# Reworking a Nanobody Against a DUF1905 Domain Protein

The target is a DUF1905 domain-containing protein from Actinomycetota, and the binder is a nanobody. Each chain is numbered sequentially.

Target sequence: MVTKFKGVMIEWRGPSPFYFVPIPEGPSKKIKAMAAQLSYGWGVIPVLGKIGKTDFSTALIPKDGLYYLPIKNAVRFAEKLEVGSEVSVSISVGS

Starting binder sequence: QVQLQESGGGLVQPGGSLRLSCAASGSISPINWMGWYRQTPGNQRELVATISSDLVPRYADSLKGRFTISRENAENTVYLQMNSLKPEDTAIYYCKYLQLSPDAELYGYWGQGTQVTVSS

Every structure and every outcome described here is computed; none has been measured in an experiment.

## 1. Ser101Thr/Pro102Asn/Asp103Met/Leu106Tyr

Ser101Thr/Pro102Asn/Asp103Met/Leu106Tyr is predicted to render the binder more potent at binding the target, so all four mutations join the baseline. They sit in CDR3. Asn102 keeps proline's contacts with the target's Ser16 and Phe18, Thr101 still only grazes Phe18, and Met103 brushes Asn73 as well as Lys72. The clearest change is at 106: leucine rested against the target's Ala59, and tyrosine does too while also hydrogen-bonding to its backbone. That extra polar contact may help, but the four changes can't be separated.

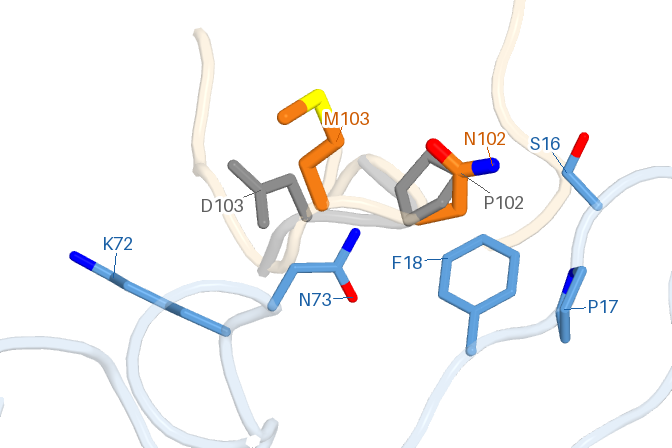
Close-up of Pro102Asn and Asp103Met near the target's Ser16, Phe18, Lys72 and Asn73, with the old side chains gray, the new ones orange and the target's residues blue. In every panel, a dashed line is a polar contact in that particular model; the text counts only contacts that most of the models share.

## 2. Ile31Phe/Thr101Ser

In terms of binding the target, Ile31Phe/Thr101Ser presumably makes the binder superior to the running best, and both mutations carry forward. In CDR1, Ile31 sits against the target's Phe18 and Phe20; Phe31 covers those two and Trp12 as well. Ser101, in CDR3, grazes Phe18 just as threonine did. A larger, aromatic side chain plausibly suits this aromatic patch, though the pair was tested together.

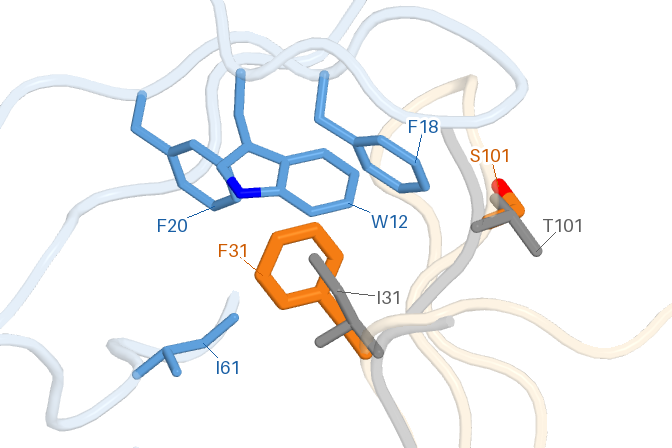
Close-up of Ile31Phe and Thr101Ser beside the target's Trp12, Phe18, Phe20 and Ile61.

## 3. Pro30Ser/Gly35Asn/Arg58Thr

Here Pro30Ser/Gly35Asn/Arg58Thr is examined. Binding to the target is predicted to be greatly diminished by it, and the baseline stays. In that baseline, Pro30 (CDR1) lies against the target's Trp12 and Phe18, Gly35 grazes Trp42, and Arg58 (CDR2) rests on Trp42 and Gly43. The model doesn't settle on a placement for this candidate, so its new contacts can't be read. Threonine is shorter than arginine and uncharged, which may leave Trp42 less covered, but any of the three could be responsible.

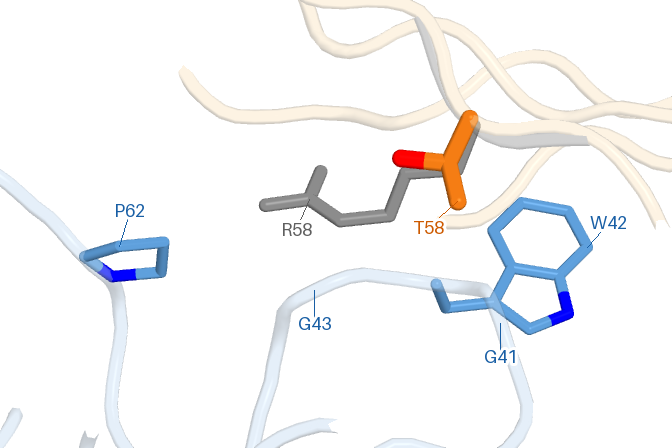
Arg58Thr laid onto the earlier design's pose, near the target's Gly41, Trp42, Gly43 and Pro62.

## 4. Met103Tyr/Ala104Tyr/Tyr106Glu

In the predictions, Met103Tyr/Ala104Tyr/Tyr106Glu appears to compromise binding badly, and the baseline is unchanged. All three positions are in CDR3. Before the change, Met103 skims the target's Lys72 and Asn73, Ala104 sits on Lys72, and Tyr106 both touches Ala59 and hydrogen-bonds to its backbone. Again the modelled placement is too uncertain to compare. One possible factor is bulk: tyrosine is far larger than the alanine it replaces at 104.

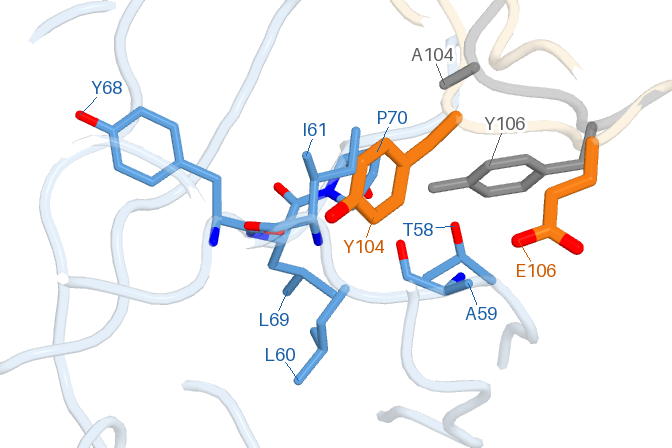
Ala104Tyr and Tyr106Glu laid onto the earlier design's pose, around the target's Thr58, Ala59, Leu69 and Pro70.

## 5. Pro30Ile/Phe31Ile/Thr50His

The consequence of Pro30Ile/Phe31Ile/Thr50His for complex formation with the target is a large predicted loss; the baseline holds. Ile30 and Ile31 still reach the same target residues as before: Trp12 and Phe18 for both, plus Phe20 for Ile31. In CDR2, Thr50 hydrogen-bonds to the backbone of the target's Gly41, while His50 bonds to the backbone of Trp42 instead. Arg58 loses its contacts with Trp42 and Gly43, although Met103 and Ala104 gain some with Asn73 and Pro70. Isoleucine lacks phenylalanine's aromatic ring, which may weaken the fit at 31 even where the contacts look alike.

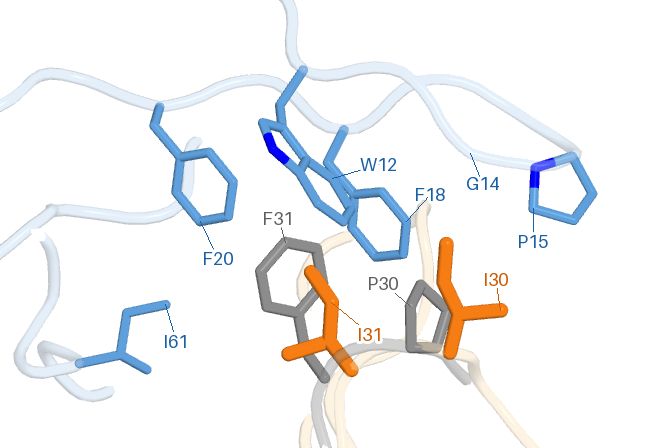
Close-up of Phe31Ile and Pro30Ile near the target's Trp12, Phe18, Phe20 and Ile61.

## 6. Ser29Val/Lys96Val

Ser29Val/Lys96Val is predicted to render the binder much less potent at binding the target, so neither mutation is kept. Val29 (CDR1) grazes the target's Phe18 as serine did, and Val96 (CDR3) still rests on Trp42 as lysine did. Elsewhere, Tyr37 loses its hydrogen bond to Trp42, while Phe31, Trp33 and Arg58 each gain a contact. Valine is shorter than lysine and uncharged, which may matter beside Trp42, but the contacts don't fully explain so large a drop.

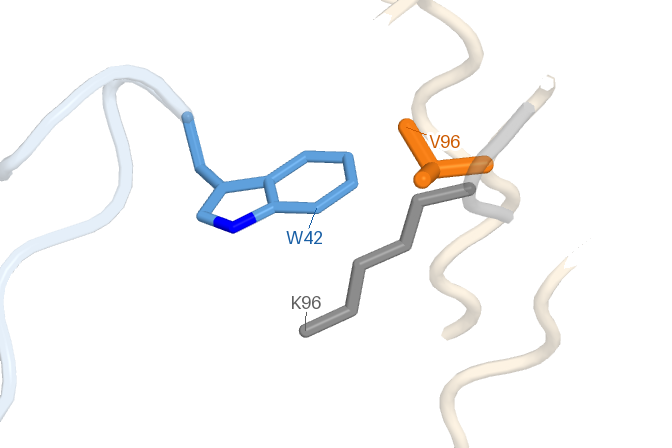
Close-up of Lys96Val against the target's Trp42.

## 7. Ser29Gly/Arg58His/Ser101Asn

In terms of binding the target, Ser29Gly/Arg58His/Ser101Asn presumably makes the binder inferior to the running best, which remains in place. Gly29 gives up the light touch on the target's Phe18, and Asn101 keeps it. At 58, arginine spans Trp42 and Gly43, whereas histidine rests on Gly41 alone. Histidine's shorter reach may account for part of the loss, despite new contacts from Phe31 to Ile61 and from Ala104 to Pro70.

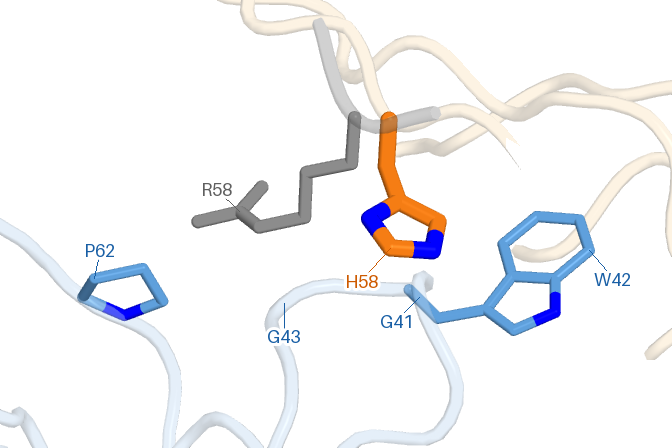
Close-up of Arg58His near the target's Gly41, Trp42, Gly43 and Pro62.

## 8. Met34Ile/Lys96Ile/Leu98Val/Tyr106Leu

Here Met34Ile/Lys96Ile/Leu98Val/Tyr106Leu is examined. Binding to the target is predicted to be strongly diminished by it, and nothing carries forward. Ile96 and Val98 still lie on the target's Trp42, but Ile34 loses methionine's faint touch there. Leu106 stays on Ala59 without tyrosine's hydrogen bond. Tyr37's bond to Trp42 and Thr50's bond to the backbone of Gly41 also vanish. Ala104 and Leu100 pick up contacts, but these presumably don't make up for the lost polar ones.

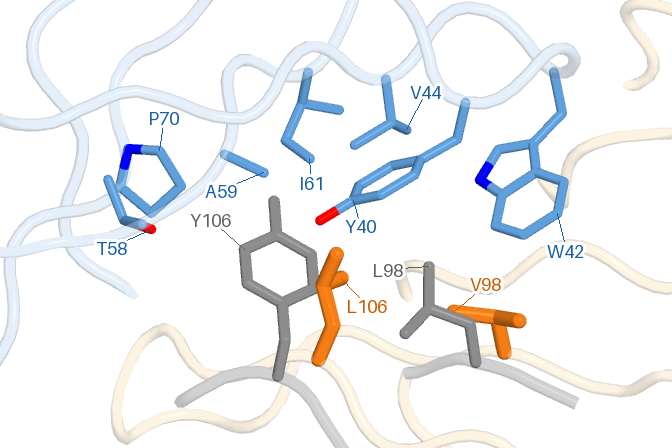
Close-up of Tyr106Leu and Leu98Val near the target's Trp42, Val44, Ala59 and Pro70.

## 9. Ser29Lys/Met103Asp/Tyr106Val

In the predictions, Ser29Lys/Met103Asp/Tyr106Val appears to boost binding, and all three mutations enter the baseline. Lys29 grazes the target's Phe18, as serine did. Val106 merely brushes Ala59 and gives up tyrosine's hydrogen bond. Asp103, the residue the starting design had here, now sits firmly on Lys72 and Asn73 and hydrogen-bonds to the backbone of Asn73. Its negative charge beside a positive lysine is a likely contributor, though not an isolated one. Phe31 also reaches Lys63, and Leu100 reaches Ile61.

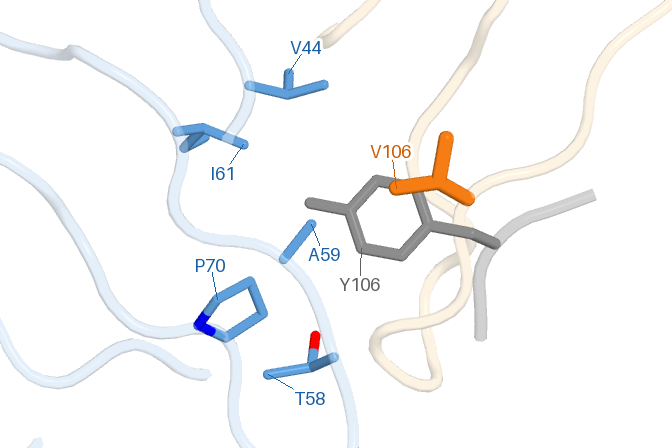
Close-up of Tyr106Val near the target's Val44, Thr58, Ala59, Ile61 and Pro70.

## 10. Asn102Asp/Asp103Asn

The consequence of Asn102Asp/Asp103Asn for complex formation with the target is a predicted loss, so the baseline stands. Asn102 hydrogen-bonds to the backbones of the target's Ser16 and Pro17; Asp102 bonds to Ser16 only, while still resting on Phe18. Asn103 just skims Lys72 and no longer engages Asn73. Moving the negative charge from 103 to 102 probably wastes its attraction to Lys72.

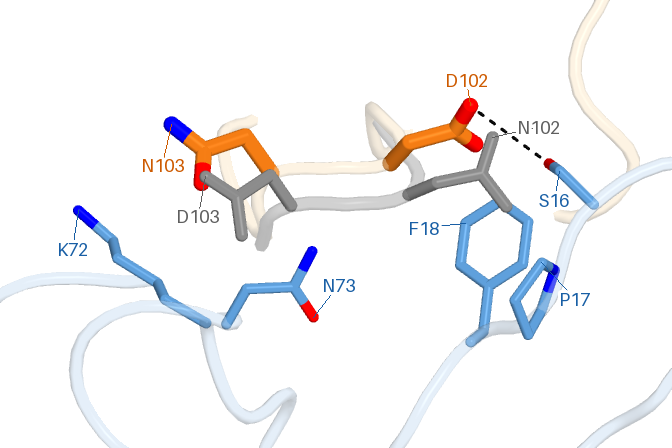
Close-up of Asn102Asp and Asp103Asn near the target's Ser16, Pro17, Phe18, Lys72 and Asn73.

## 11. Asn102Asp/Glu105Ser

Asn102Asp/Glu105Ser is predicted to render the binder far less potent at binding the target, and the baseline is kept. Asp102 again bonds to the target's Ser16, this time losing its hold on Phe18. In CDR3, Glu105 forms a salt bridge with Lys72; Ser105 offers only a hydrogen bond. Trading a charged pair for a neutral contact plausibly costs affinity, but Thr50's bond to Gly41 disappears as well.

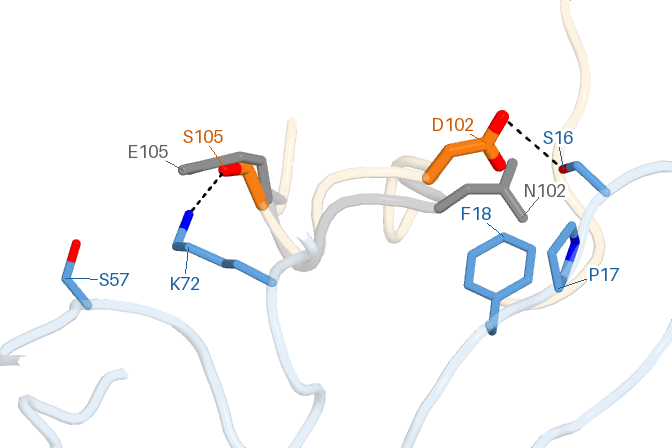
Close-up of Asn102Asp and Glu105Ser near the target's Ser16, Phe18, Ser57 and Lys72.

## 12. Lys29Ser/Phe31Ile/Asn102Pro

In terms of binding the target, Lys29Ser/Phe31Ile/Asn102Pro presumably makes the binder far inferior to the running best, which is retained. Ser29 grazes the target's Phe18 just as lysine did. Ile31 keeps Trp12, Phe18 and Phe20 but drops Lys63. Pro102 stays on Phe18 but loses both backbone hydrogen bonds, as expected of a side chain with no polar group. Thr50's bond to Gly41 goes too, so the blame is shared.

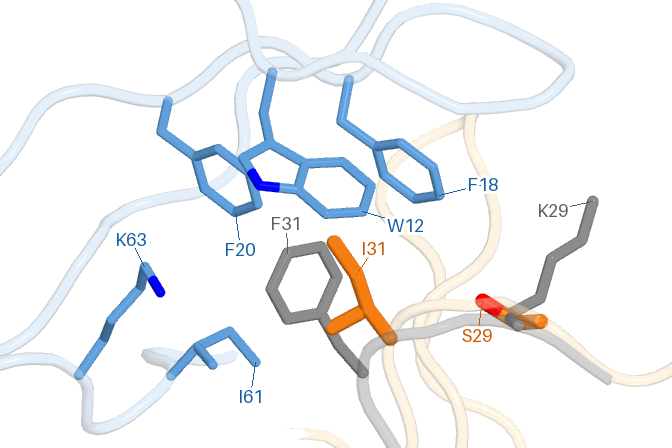
Close-up of Phe31Ile and Lys29Ser near the target's Trp12, Phe18, Phe20 and Lys63.

## 13. Phe31Ile/Arg58Met/Asp103Pro

Here Phe31Ile/Arg58Met/Asp103Pro is examined. Binding to the target is predicted to be severely diminished by it; the baseline survives. The baseline has Phe31 on the target's aromatic patch and Lys63, Arg58 on Gly43, and Asp103 on Lys72 and Asn73. The candidate's placement is unreliable, so its contacts say little. Proline can't supply aspartate's charge near Lys72, one plausible cause among three.

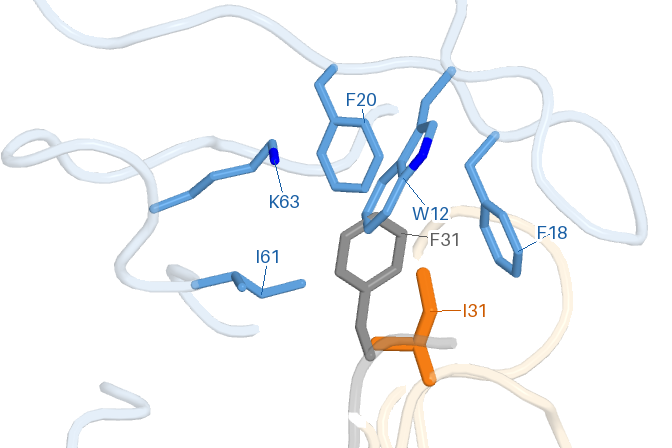
Close-up of Phe31Ile near the target's Trp12, Phe18, Phe20, Ile61 and Lys63.

## 14. Phe31Leu/Arg58Phe/Ser101Leu

In the predictions, Phe31Leu/Arg58Phe/Ser101Leu appears to compromise binding heavily, and the baseline doesn't move. Leucine at 31 is greasy but not aromatic, which may suit the target's Trp12, Phe18 and Phe20 less well. Arg58 had rested on Gly43, and Ser101 had lightly touched Phe18. With no dependable modelled pose, the three effects can't be told apart.

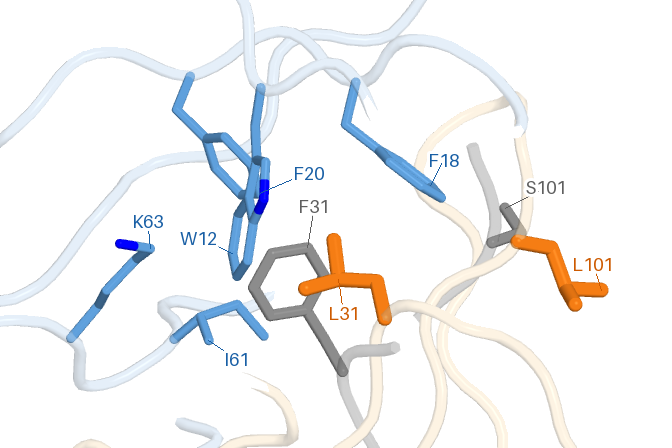
Close-up of Phe31Leu and Ser101Leu near the target's Trp12, Phe18, Phe20 and Lys63.

## 15. Gly35Leu/Leu98Val/Ser101Asn/Ala104Val

The consequence of Gly35Leu/Leu98Val/Ser101Asn/Ala104Val for complex formation with the target is a large predicted loss, leaving the baseline as it was. The whole binder shifts. Leu35 now meets the target's Gly43, Val98 moves from Trp42 to Val44, and Asn101 still grazes Phe18. Val104 loses the backbone hydrogen bond to Thr58 and the contact with Lys72, while Pro30 leaves Trp12 and Phe18. Added bulk at 35 and 104 may drive the shift.

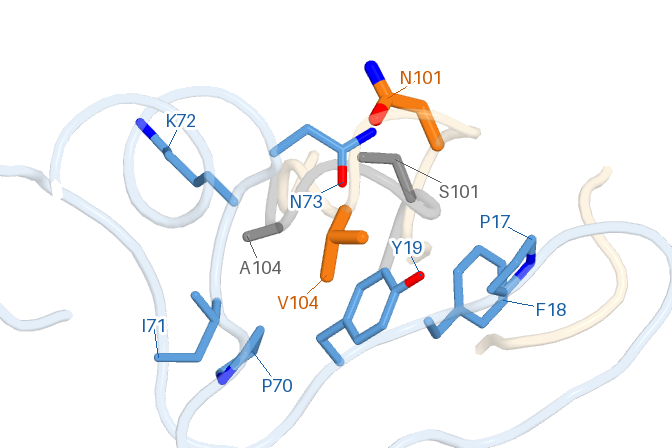
Close-up of Ala104Val and Ser101Asn near the target's Phe18, Pro70, Ile71 and Lys72.

## 16. Trp33Leu/Asp103Tyr

Trp33Leu/Asp103Tyr is predicted to render the binder much less potent at binding the target, so the baseline remains. Trp33, in CDR1, lies across the target's Trp42, Val44 and Ile61, while Asp103 holds Lys72 and Asn73. The variant has no trustworthy pose. Leucine is smaller than tryptophan and probably can't cover the same surface, though losing aspartate's charge may matter equally.

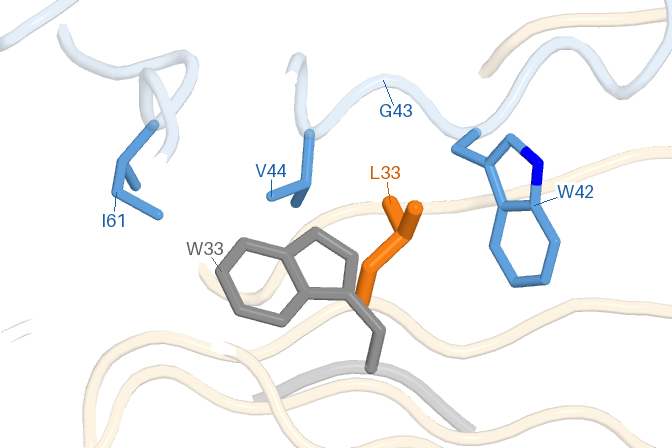
Close-up of Trp33Leu near the target's Trp42, Gly43, Val44 and Ile61.

## 17. Lys29Met/Thr50Val/Arg58Asn

In terms of binding the target, Lys29Met/Thr50Val/Arg58Asn presumably makes the binder inferior to the running best, and the baseline is again retained. Met29 grazes the target's Phe18 as before. Val50 stays on Trp42 but, lacking a hydroxyl, loses the hydrogen bond to the backbone of Gly41. Asn58 only brushes Gly41, where arginine rested on Gly43. Asn102's two backbone bonds also disappear.

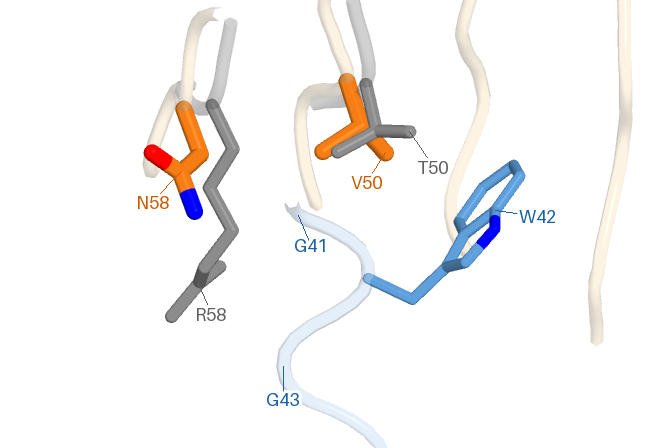
Close-up of Thr50Val and Arg58Asn near the target's Gly41, Trp42 and Gly43.

## The best design and what this target wants

The overall best is the candidate from section 9, predicted to be far better than the start. It differs from the start by Ser29Lys, Ile31Phe, Pro102Asn and Leu106Val.

Final binder sequence: QVQLQESGGGLVQPGGSLRLSCAASGSIKPFNWMGWYRQTPGNQRELVATISSDLVPRYADSLKGRFTISRENAENTVYLQMNSLKPEDTAIYYCKYLQLSNDAEVYGYWGQGTQVTVSS

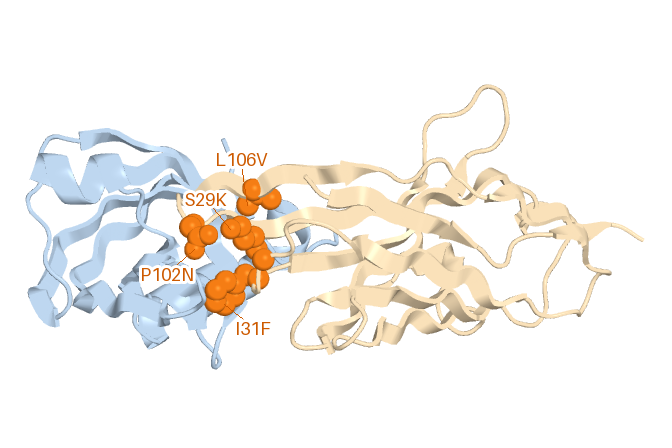
The whole final complex, with the target pale blue, the binder pale orange, and the side chains that differ from the start shown as orange spheres.

The predictions favor an aromatic residue at binder position 31, against the target's Trp12, Phe18 and Phe20. Phenylalanine arrived with a gain, and every candidate that replaced it with isoleucine or leucine fell far behind, always alongside other mutations. Trp33 and Pro30 complete the CDR1 surface, and no substitute tried there helped.

Around the target's Trp42, they favor keeping Lys96, Leu98, Thr50 and Arg58. Thr50 needs its small hydroxyl for the bond to Gly41, and none of five replacements for Arg58 came with a gain.

Near the target's Lys72, negative charge looks valuable: Glu105 for its salt bridge, Asp103 for its contacts with Lys72 and Asn73. The case for 103 is less tidy, since methionine there was once part of an improvement. Asn102 suits the backbone of Ser16 and Pro17 better than aspartate or proline appears to, though proline served in the starting design.

What to avoid is bulk at 104, glutamate at 106, and trading away the polar side chains that reach the target's backbone. Position 106 accepts leucine, tyrosine or valine in different contexts, and the benefit of Lys29 remains unexplained by its contacts. Because no mutation was tested alone, all of these are leanings rather than rules.